Engineer: The target is the plasmid stabilization system protein ParE from Hyphomicrobiales: MAVTVVYKRAAEAEITDIVEYHEAQRPGVGVAFLDELRRIEAHLQQNPALYHEVMPGIRRAPLRRFPYGVFYLIENGQVVVLACFHLRRAPRPHMELKAR

The starting design is a 91-residue minibinder: MNKKKKKFIELFRKAVDKFRKYLRNGGSEEDLKEFMELANEFMKQVAEMFFSGDDDDDDDDDYREMIEMLFILMRMLFDVMEDAERKKKKR

How does it sit?

Analyst: Binder helix 1 lies against target M55, P56, I58 and L73, with R20 and R24 pairing with target E75. Helix 3 covers target F71, L82 and F85 and reaches target K8, R9, A10 and E14. Every structure and outcome here comes from a computational prediction, with nothing measured in a lab.

Engineer: Binder F19 touches target L73 and L82, R20 and R24 pair with target E75, and M69 meets target M55. True or false: F19V, R20Y, R24S and M69W strengthen binding.

Analyst: False; predicted binding gets far weaker. No reliable pose emerges. Removing both arginines and shrinking a hydrophobic contact may each contribute.

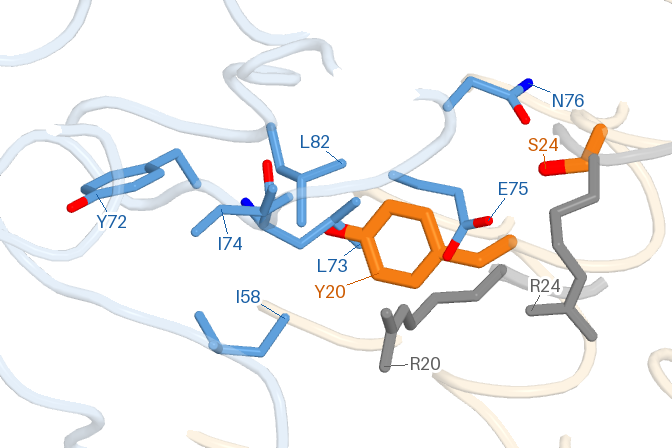
R20Y and R24S overlaid on the earlier pose near target L73 and E75, with old side chains gray, new ones orange and target residues blue. In every panel, a dashed line is a polar contact in that particular model; only those that persist from model to model count as bonds in the text.

Engineer: Is the binder improved by F19P and E68D? Besides that same phenylalanine, this replaces a glutamate grazing target M55, F85 and L87.

Analyst: It appears not; modelled binding worsens sharply, and placement is uncertain. Proline plausibly disrupts helix 1.

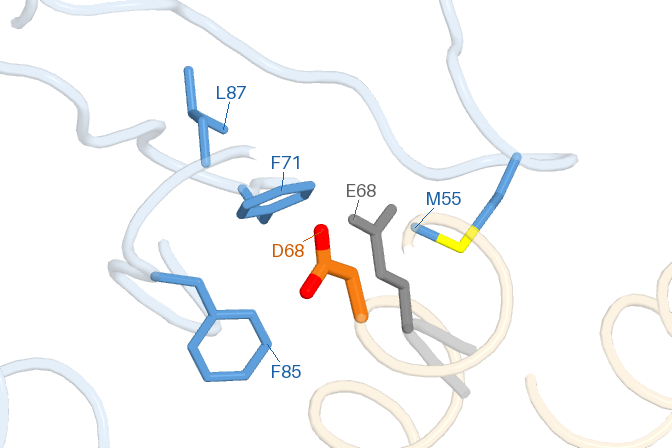
E68D near target M55, F85 and L87.

Engineer: R13W, R20H, R24Q and F78V alter contacts with target P56, E75, R9 and A10. Is this a better binder than the parent sequence?

Analyst: No, it is predicted to be much poorer, with no dependable pose. Losing both positive partners of target E75 is one possible cause.

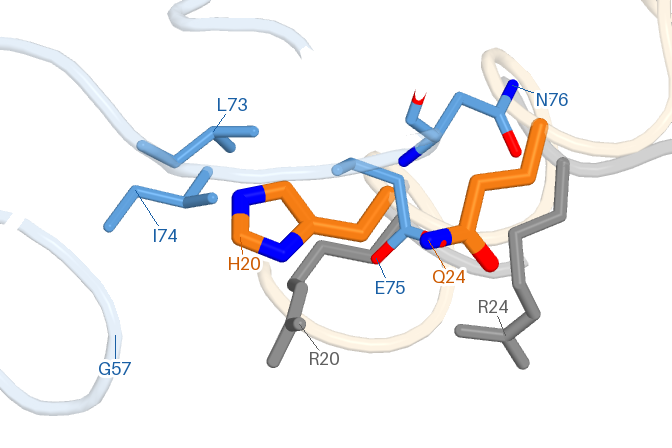
R20H and R24Q overlaid on the earlier pose near target I74 and E75.

Engineer: Binder I72 sits against target M55, I58, F71 and F85, and R86 lies near target R9. Are R20S, E68I, I72L and R86E bad news?

Analyst: Yes, very bad news for predicted binding. I68 gains packing and E86 pairs with target R9, but S20 loses the salt bridge and a backbone hydrogen bond, while L72 leaves target M55 and I58. Those losses seem to dominate.

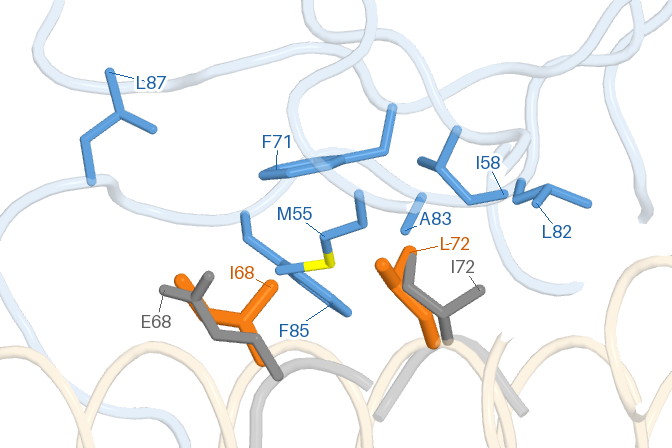
I72L and E68I among target M55, I58, F71 and F85.

Engineer: Binder F12 covers target M55, P56 and I58, R75 pairs with target E14, and D79 hydrogen-bonds to the backbone of target R9 and A10. Do F12L, R75Q, F78L and D79Q enhance affinity?

Analyst: No, expected affinity is greatly diminished. The pose shifts, L12 keeps only target M55, and L78 loses steady contact. Q75 hydrogen-bonds to target E14, but Q79 drops the bond to target A10. Both helices probably lose grip.

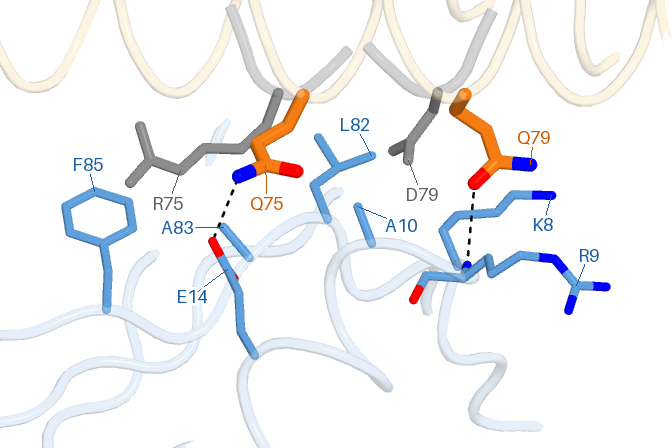
R75Q and D79Q near target R9, A10 and E14.

Engineer: Binder R75 also rests on target A10 and A83, and F78 on target R9 and A10. Does the R75K, F78M design outperform the parent sequence?

Analyst: No, it underperforms in the prediction. K75 keeps the salt bridge but leaves both alanines, and M78 makes no lasting contact. Charge pairing alone seems insufficient here.

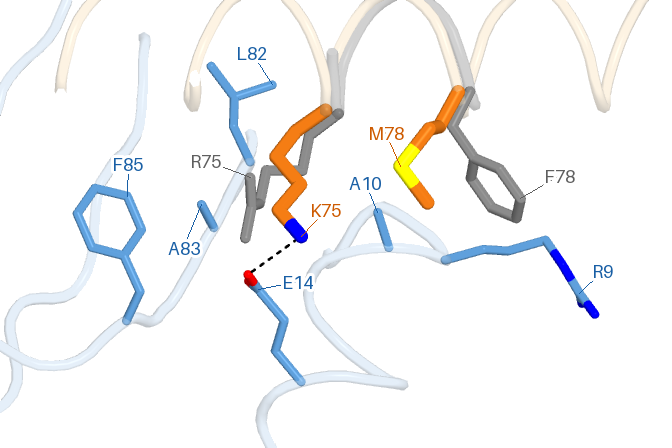
R75K and F78M near target A10, E14 and A83.

Engineer: Binder R64 lies near the like-charged target R89. True or false: R64D, combined with F12V, F19V and D79K, strengthens binding.

Analyst: False; computed binding gets much weaker, without a trustworthy pose. The valines may underfill the hydrophobic surface, and K79 could repel target K8 and R9.

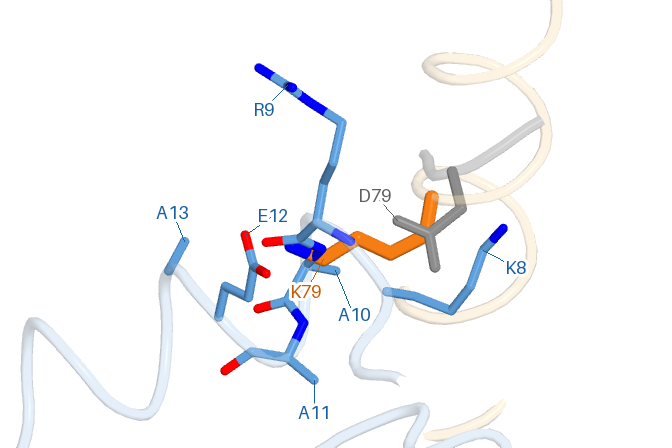
D79K overlaid on the earlier pose near target K8, R9 and A10.

Engineer: Is the binder improved by R20E, R24K, F78M and D79T, which replace partners of target E75 and the K8 to A10 stretch?

Analyst: It appears not; predicted binding falls steeply. No pose is convincing, though E20 would presumably repel target E75.

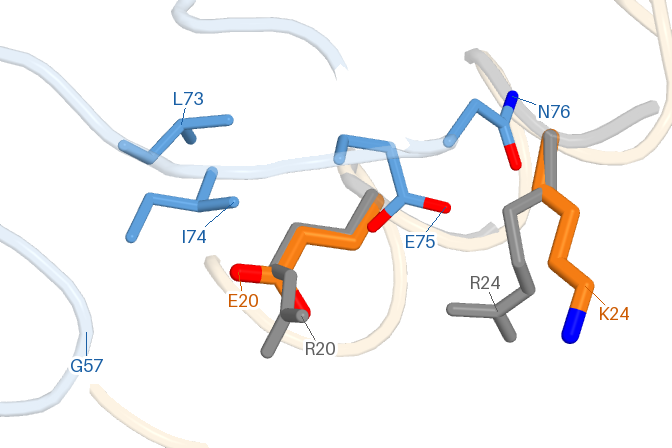
R20E and R24K near target L73 and E75.

Engineer: Binder V46 has no steady target contact, and D83 grazes target K8. Do V46A and D83E, with R64Q near target R89 and R75N at target E14, make a better binder?

Analyst: Yes, it is the better binder as modelled, and becomes the parent sequence. N75 hydrogen-bonds to target E14 and the backbone of target L82, while Q64 meets target R88 and P91. The backbone bond and reduced repulsion may help, but no mutation is isolated.

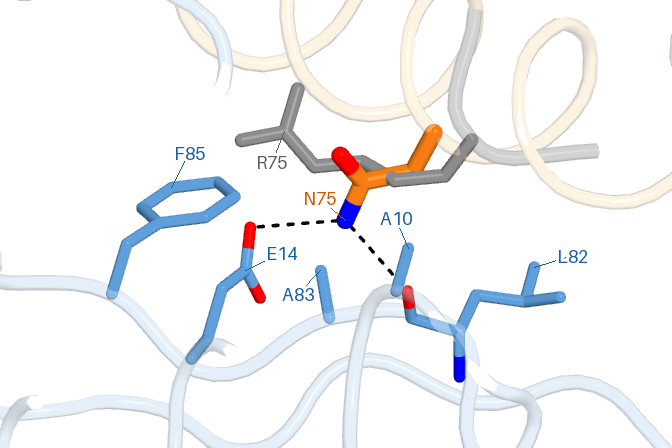
R75N near target A10, E14 and L82.

Engineer: Are F19Y, at target L73 and L82, and R86E, beside target R9, bad news?

Analyst: No, neither good nor bad in the prediction, so neither is kept. Y19 preserves the packing. E86 pairs with target R9 while binder E82 stops packing there, possibly an even trade.

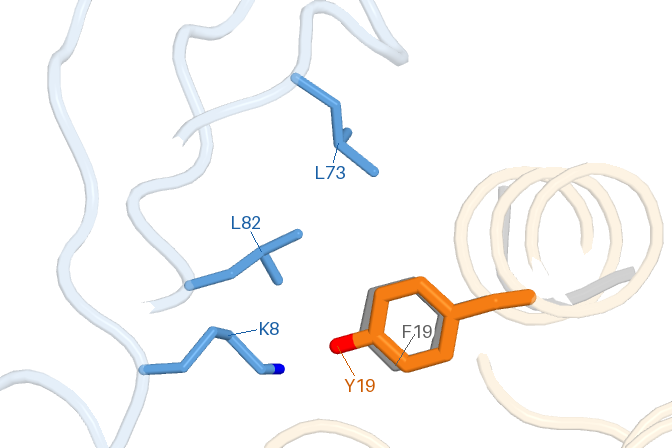
F19Y near target L73 and L82.

Engineer: Binder F71 touches target F85, and D79 holds the target backbone at R9 and A10. Do F71L and D79F enhance affinity?

Analyst: No, computed affinity is diminished. L71 still reaches target F85, but F79 only packs against target K8. The missing backbone bonds are the likelier cause.

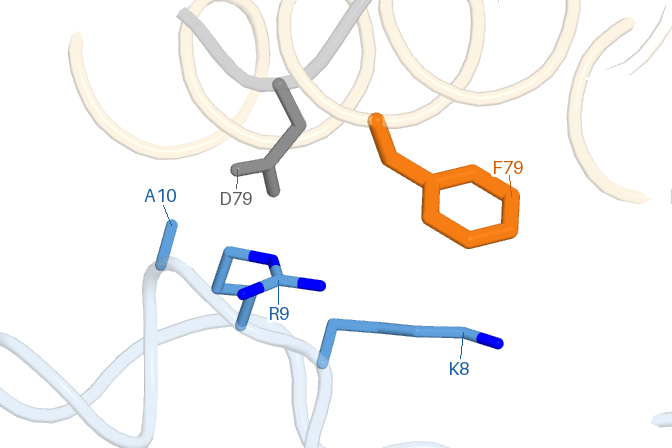
D79F near target K8, R9 and A10.

Engineer: Binder loop residue D58 has no stable target contact, and E65 brushes target M55. Does the D58F, E65L design outperform the parent sequence?

Analyst: Yes, it is predicted to outperform, and both mutations carry forward. F58 still lacks a steady partner and L65 only skims target V54 and M55, so the contacts don't explain the gain.

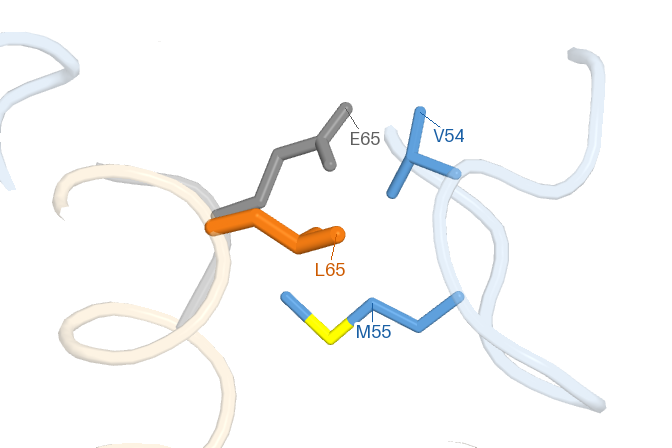
E65L near target V54 and M55.

Engineer: Binder R20 holds target I74 and E75, F71 meets target F85, F78 meets target R9 and A10, and M74 has no regular partner. True or false: R20K, F71R, M74K and F78R strengthen binding.

Analyst: False; predicted binding is essentially unchanged, and the parent sequence stays. K20 packs without the polar bonds, R71 retains target F85, and R78 disengages. Binder Y63 newly meets target R92, which may partly compensate.

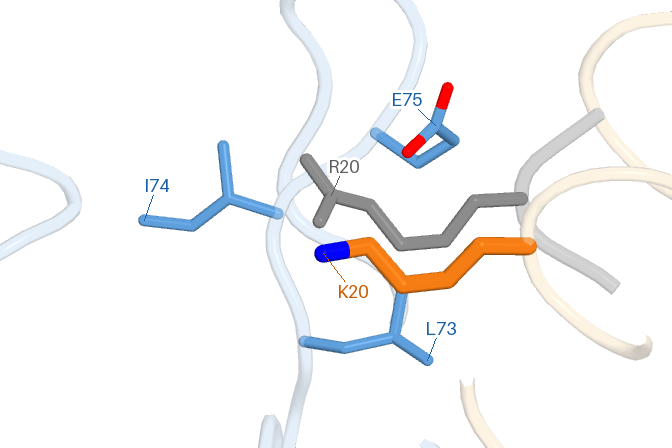
R20K near target L73, I74 and E75.

Engineer: Binder F12 and R13 share target P56, L23 touches target E75 and V80, and N75 links target E14 and L82. Is the binder improved by F12Y, R13L, L23P and N75D?

Analyst: It appears not; modelled binding worsens greatly, leaving the pose unresolved. D75 could repel target E14, and proline could distort helix 1.

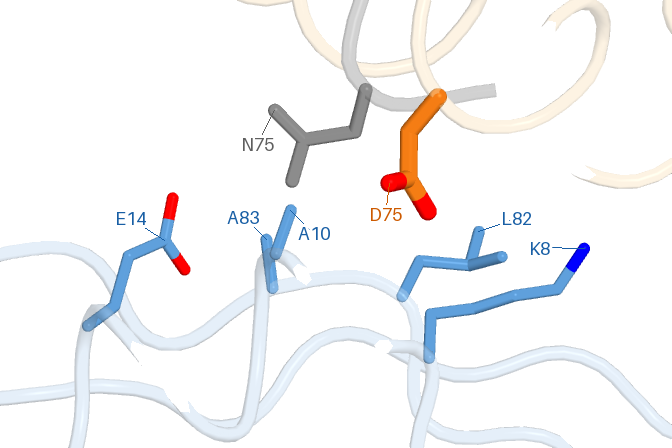
N75D near target E14 and L82.

Engineer: Binder E83 now forms a salt bridge with target K8. Does E83S, together with N75I, give a better binder?

Analyst: No, a far poorer one by prediction. I75 touches target A10 and A83, but its side chain cannot hydrogen-bond, and S83 loses the bridge. These polar losses probably matter, alongside lost packing at binder L23 and M76.

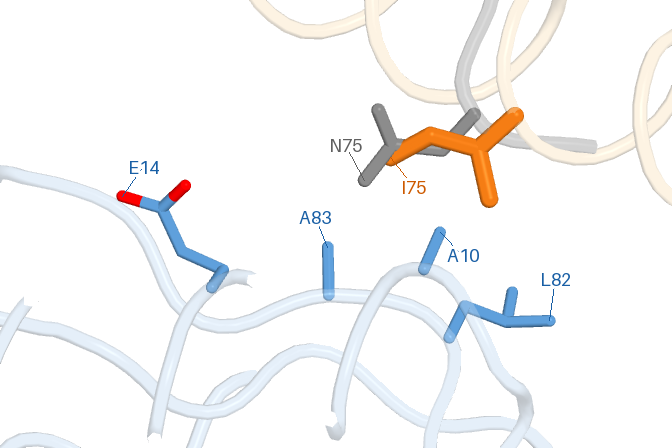
N75I near target A10, E14 and A83.

Engineer: Binder V16 touches target I58, E68 rests on target F85, and E82 pairs with target R9. Are V16T, E68I, N75H and E82R bad news?

Analyst: Yes, expected binding suffers badly. T16 and I68 add contacts, but H75 loses the bond to the target L82 backbone, and R82 faces target R9. That loss and the repulsion may outweigh the packing.

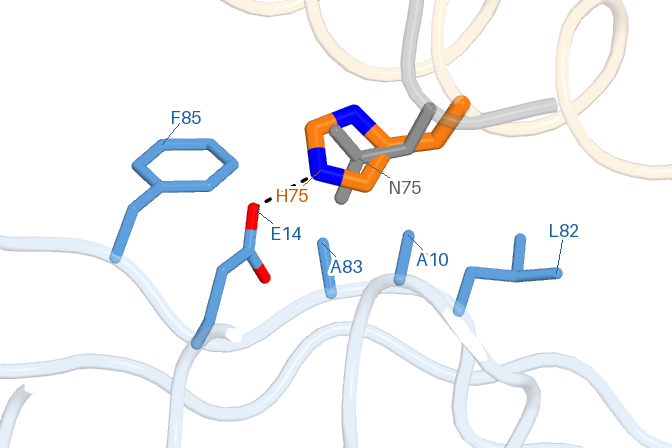
N75H near target E14, L82 and F85.

Engineer: Do F71V, against target F85, and R86E, beside target R9, enhance affinity?

Analyst: No, predicted affinity is comparable, and neither is kept. V71 still touches target F85, suggesting a ring is unnecessary. E86 again pairs with target R9 without evident benefit.

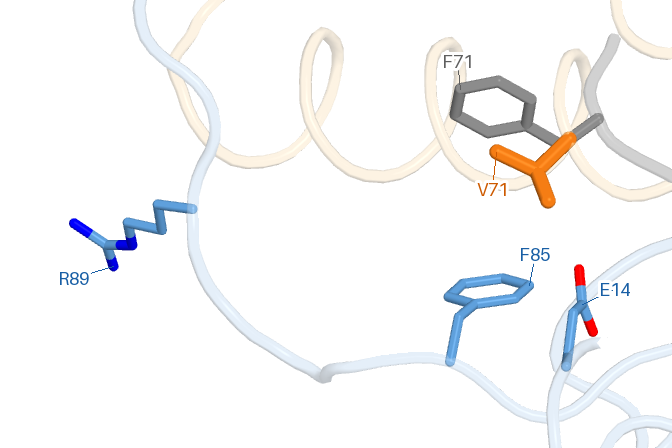
F71V near target F85 and R89.

Engineer: F19K and R20K alter contacts with target L73, L82 and E75, while F78K and E82P replace partners of target R9. Does this design outperform the parent sequence?

Analyst: No, it underperforms as modelled. K20 keeps some packing and K78 makes a backbone hydrogen bond with target R9, but K19 and P82 lose contact. Lost hydrophobic packing and a helical proline are plausible causes.

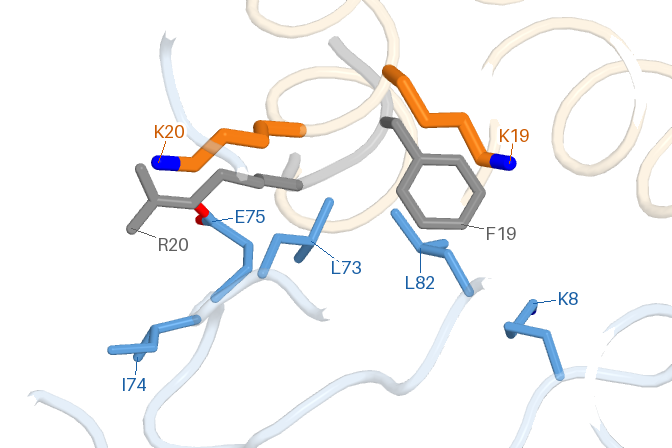
R20K and F19K near target L73, E75 and L82.

Engineer: Binder Q64 grazes target L87 to R89, L65 skims target V54 and M55, E68 meets target F85, and E83 pairs with target K8. True or false: Q64E, L65S, E68K and E83L strengthen binding.

Analyst: False; computed binding gets weaker. E64 packs against target R88 and R89, and K68 bonds to the target backbone at H86 and R89. However, L83 loses its bridge and binder D79 loses its bond to target A10, which may cost more.

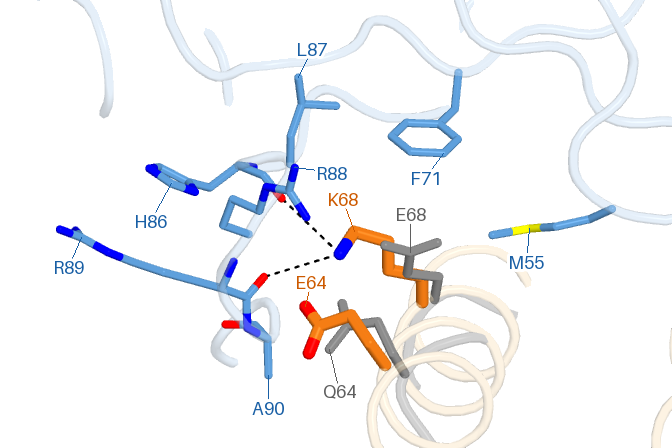
E68K and Q64E near target H86, R88 and R89.

Engineer: Which design is best overall?

Analyst: The predictions favor the one carrying V46A, D58F, R64Q, E65L, R75N and D83E: MNKKKKKFIELFRKAVDKFRKYLRNGGSEEDLKEFMELANEFMKQAAEMFFSGDDDDFDDDDYQLMIEMLFILMNMLFDVMEEAERKKKKR

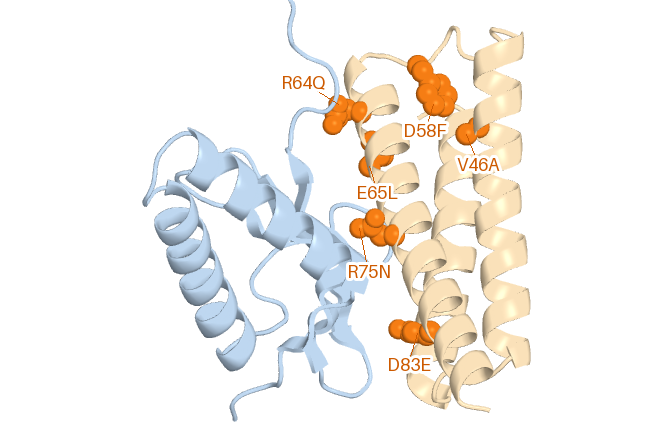
The final complex, with the target pale blue, the binder pale orange and side chains that differ from the start as orange spheres.

Engineer: What does this target want from a binder?

Analyst: The predictions favor hydrophobic side chains at binder 12, 16, 19, 69, 72 and 76, covering target M55, I58, F71, L73 and L82, with an aromatic ring at 19. Around them, they favor asparagine at 75 for target E14 and the L82 backbone, aspartate at 79 for the target backbone at A10, acids at 82 and 83 for target R9 and K8, and positive residues at 20 and 24 facing target E75.

Binder 71 and 86 look tolerant, and F78 can be replaced in at least one combination. Because mutations come in groups, these individual preferences remain inferences. The predictions argue against helical prolines, shrinking binder F12 or F19, placing acids opposite target E14 or E75, and trading the hydrogen bonds at binder 75 and 79 for bulk.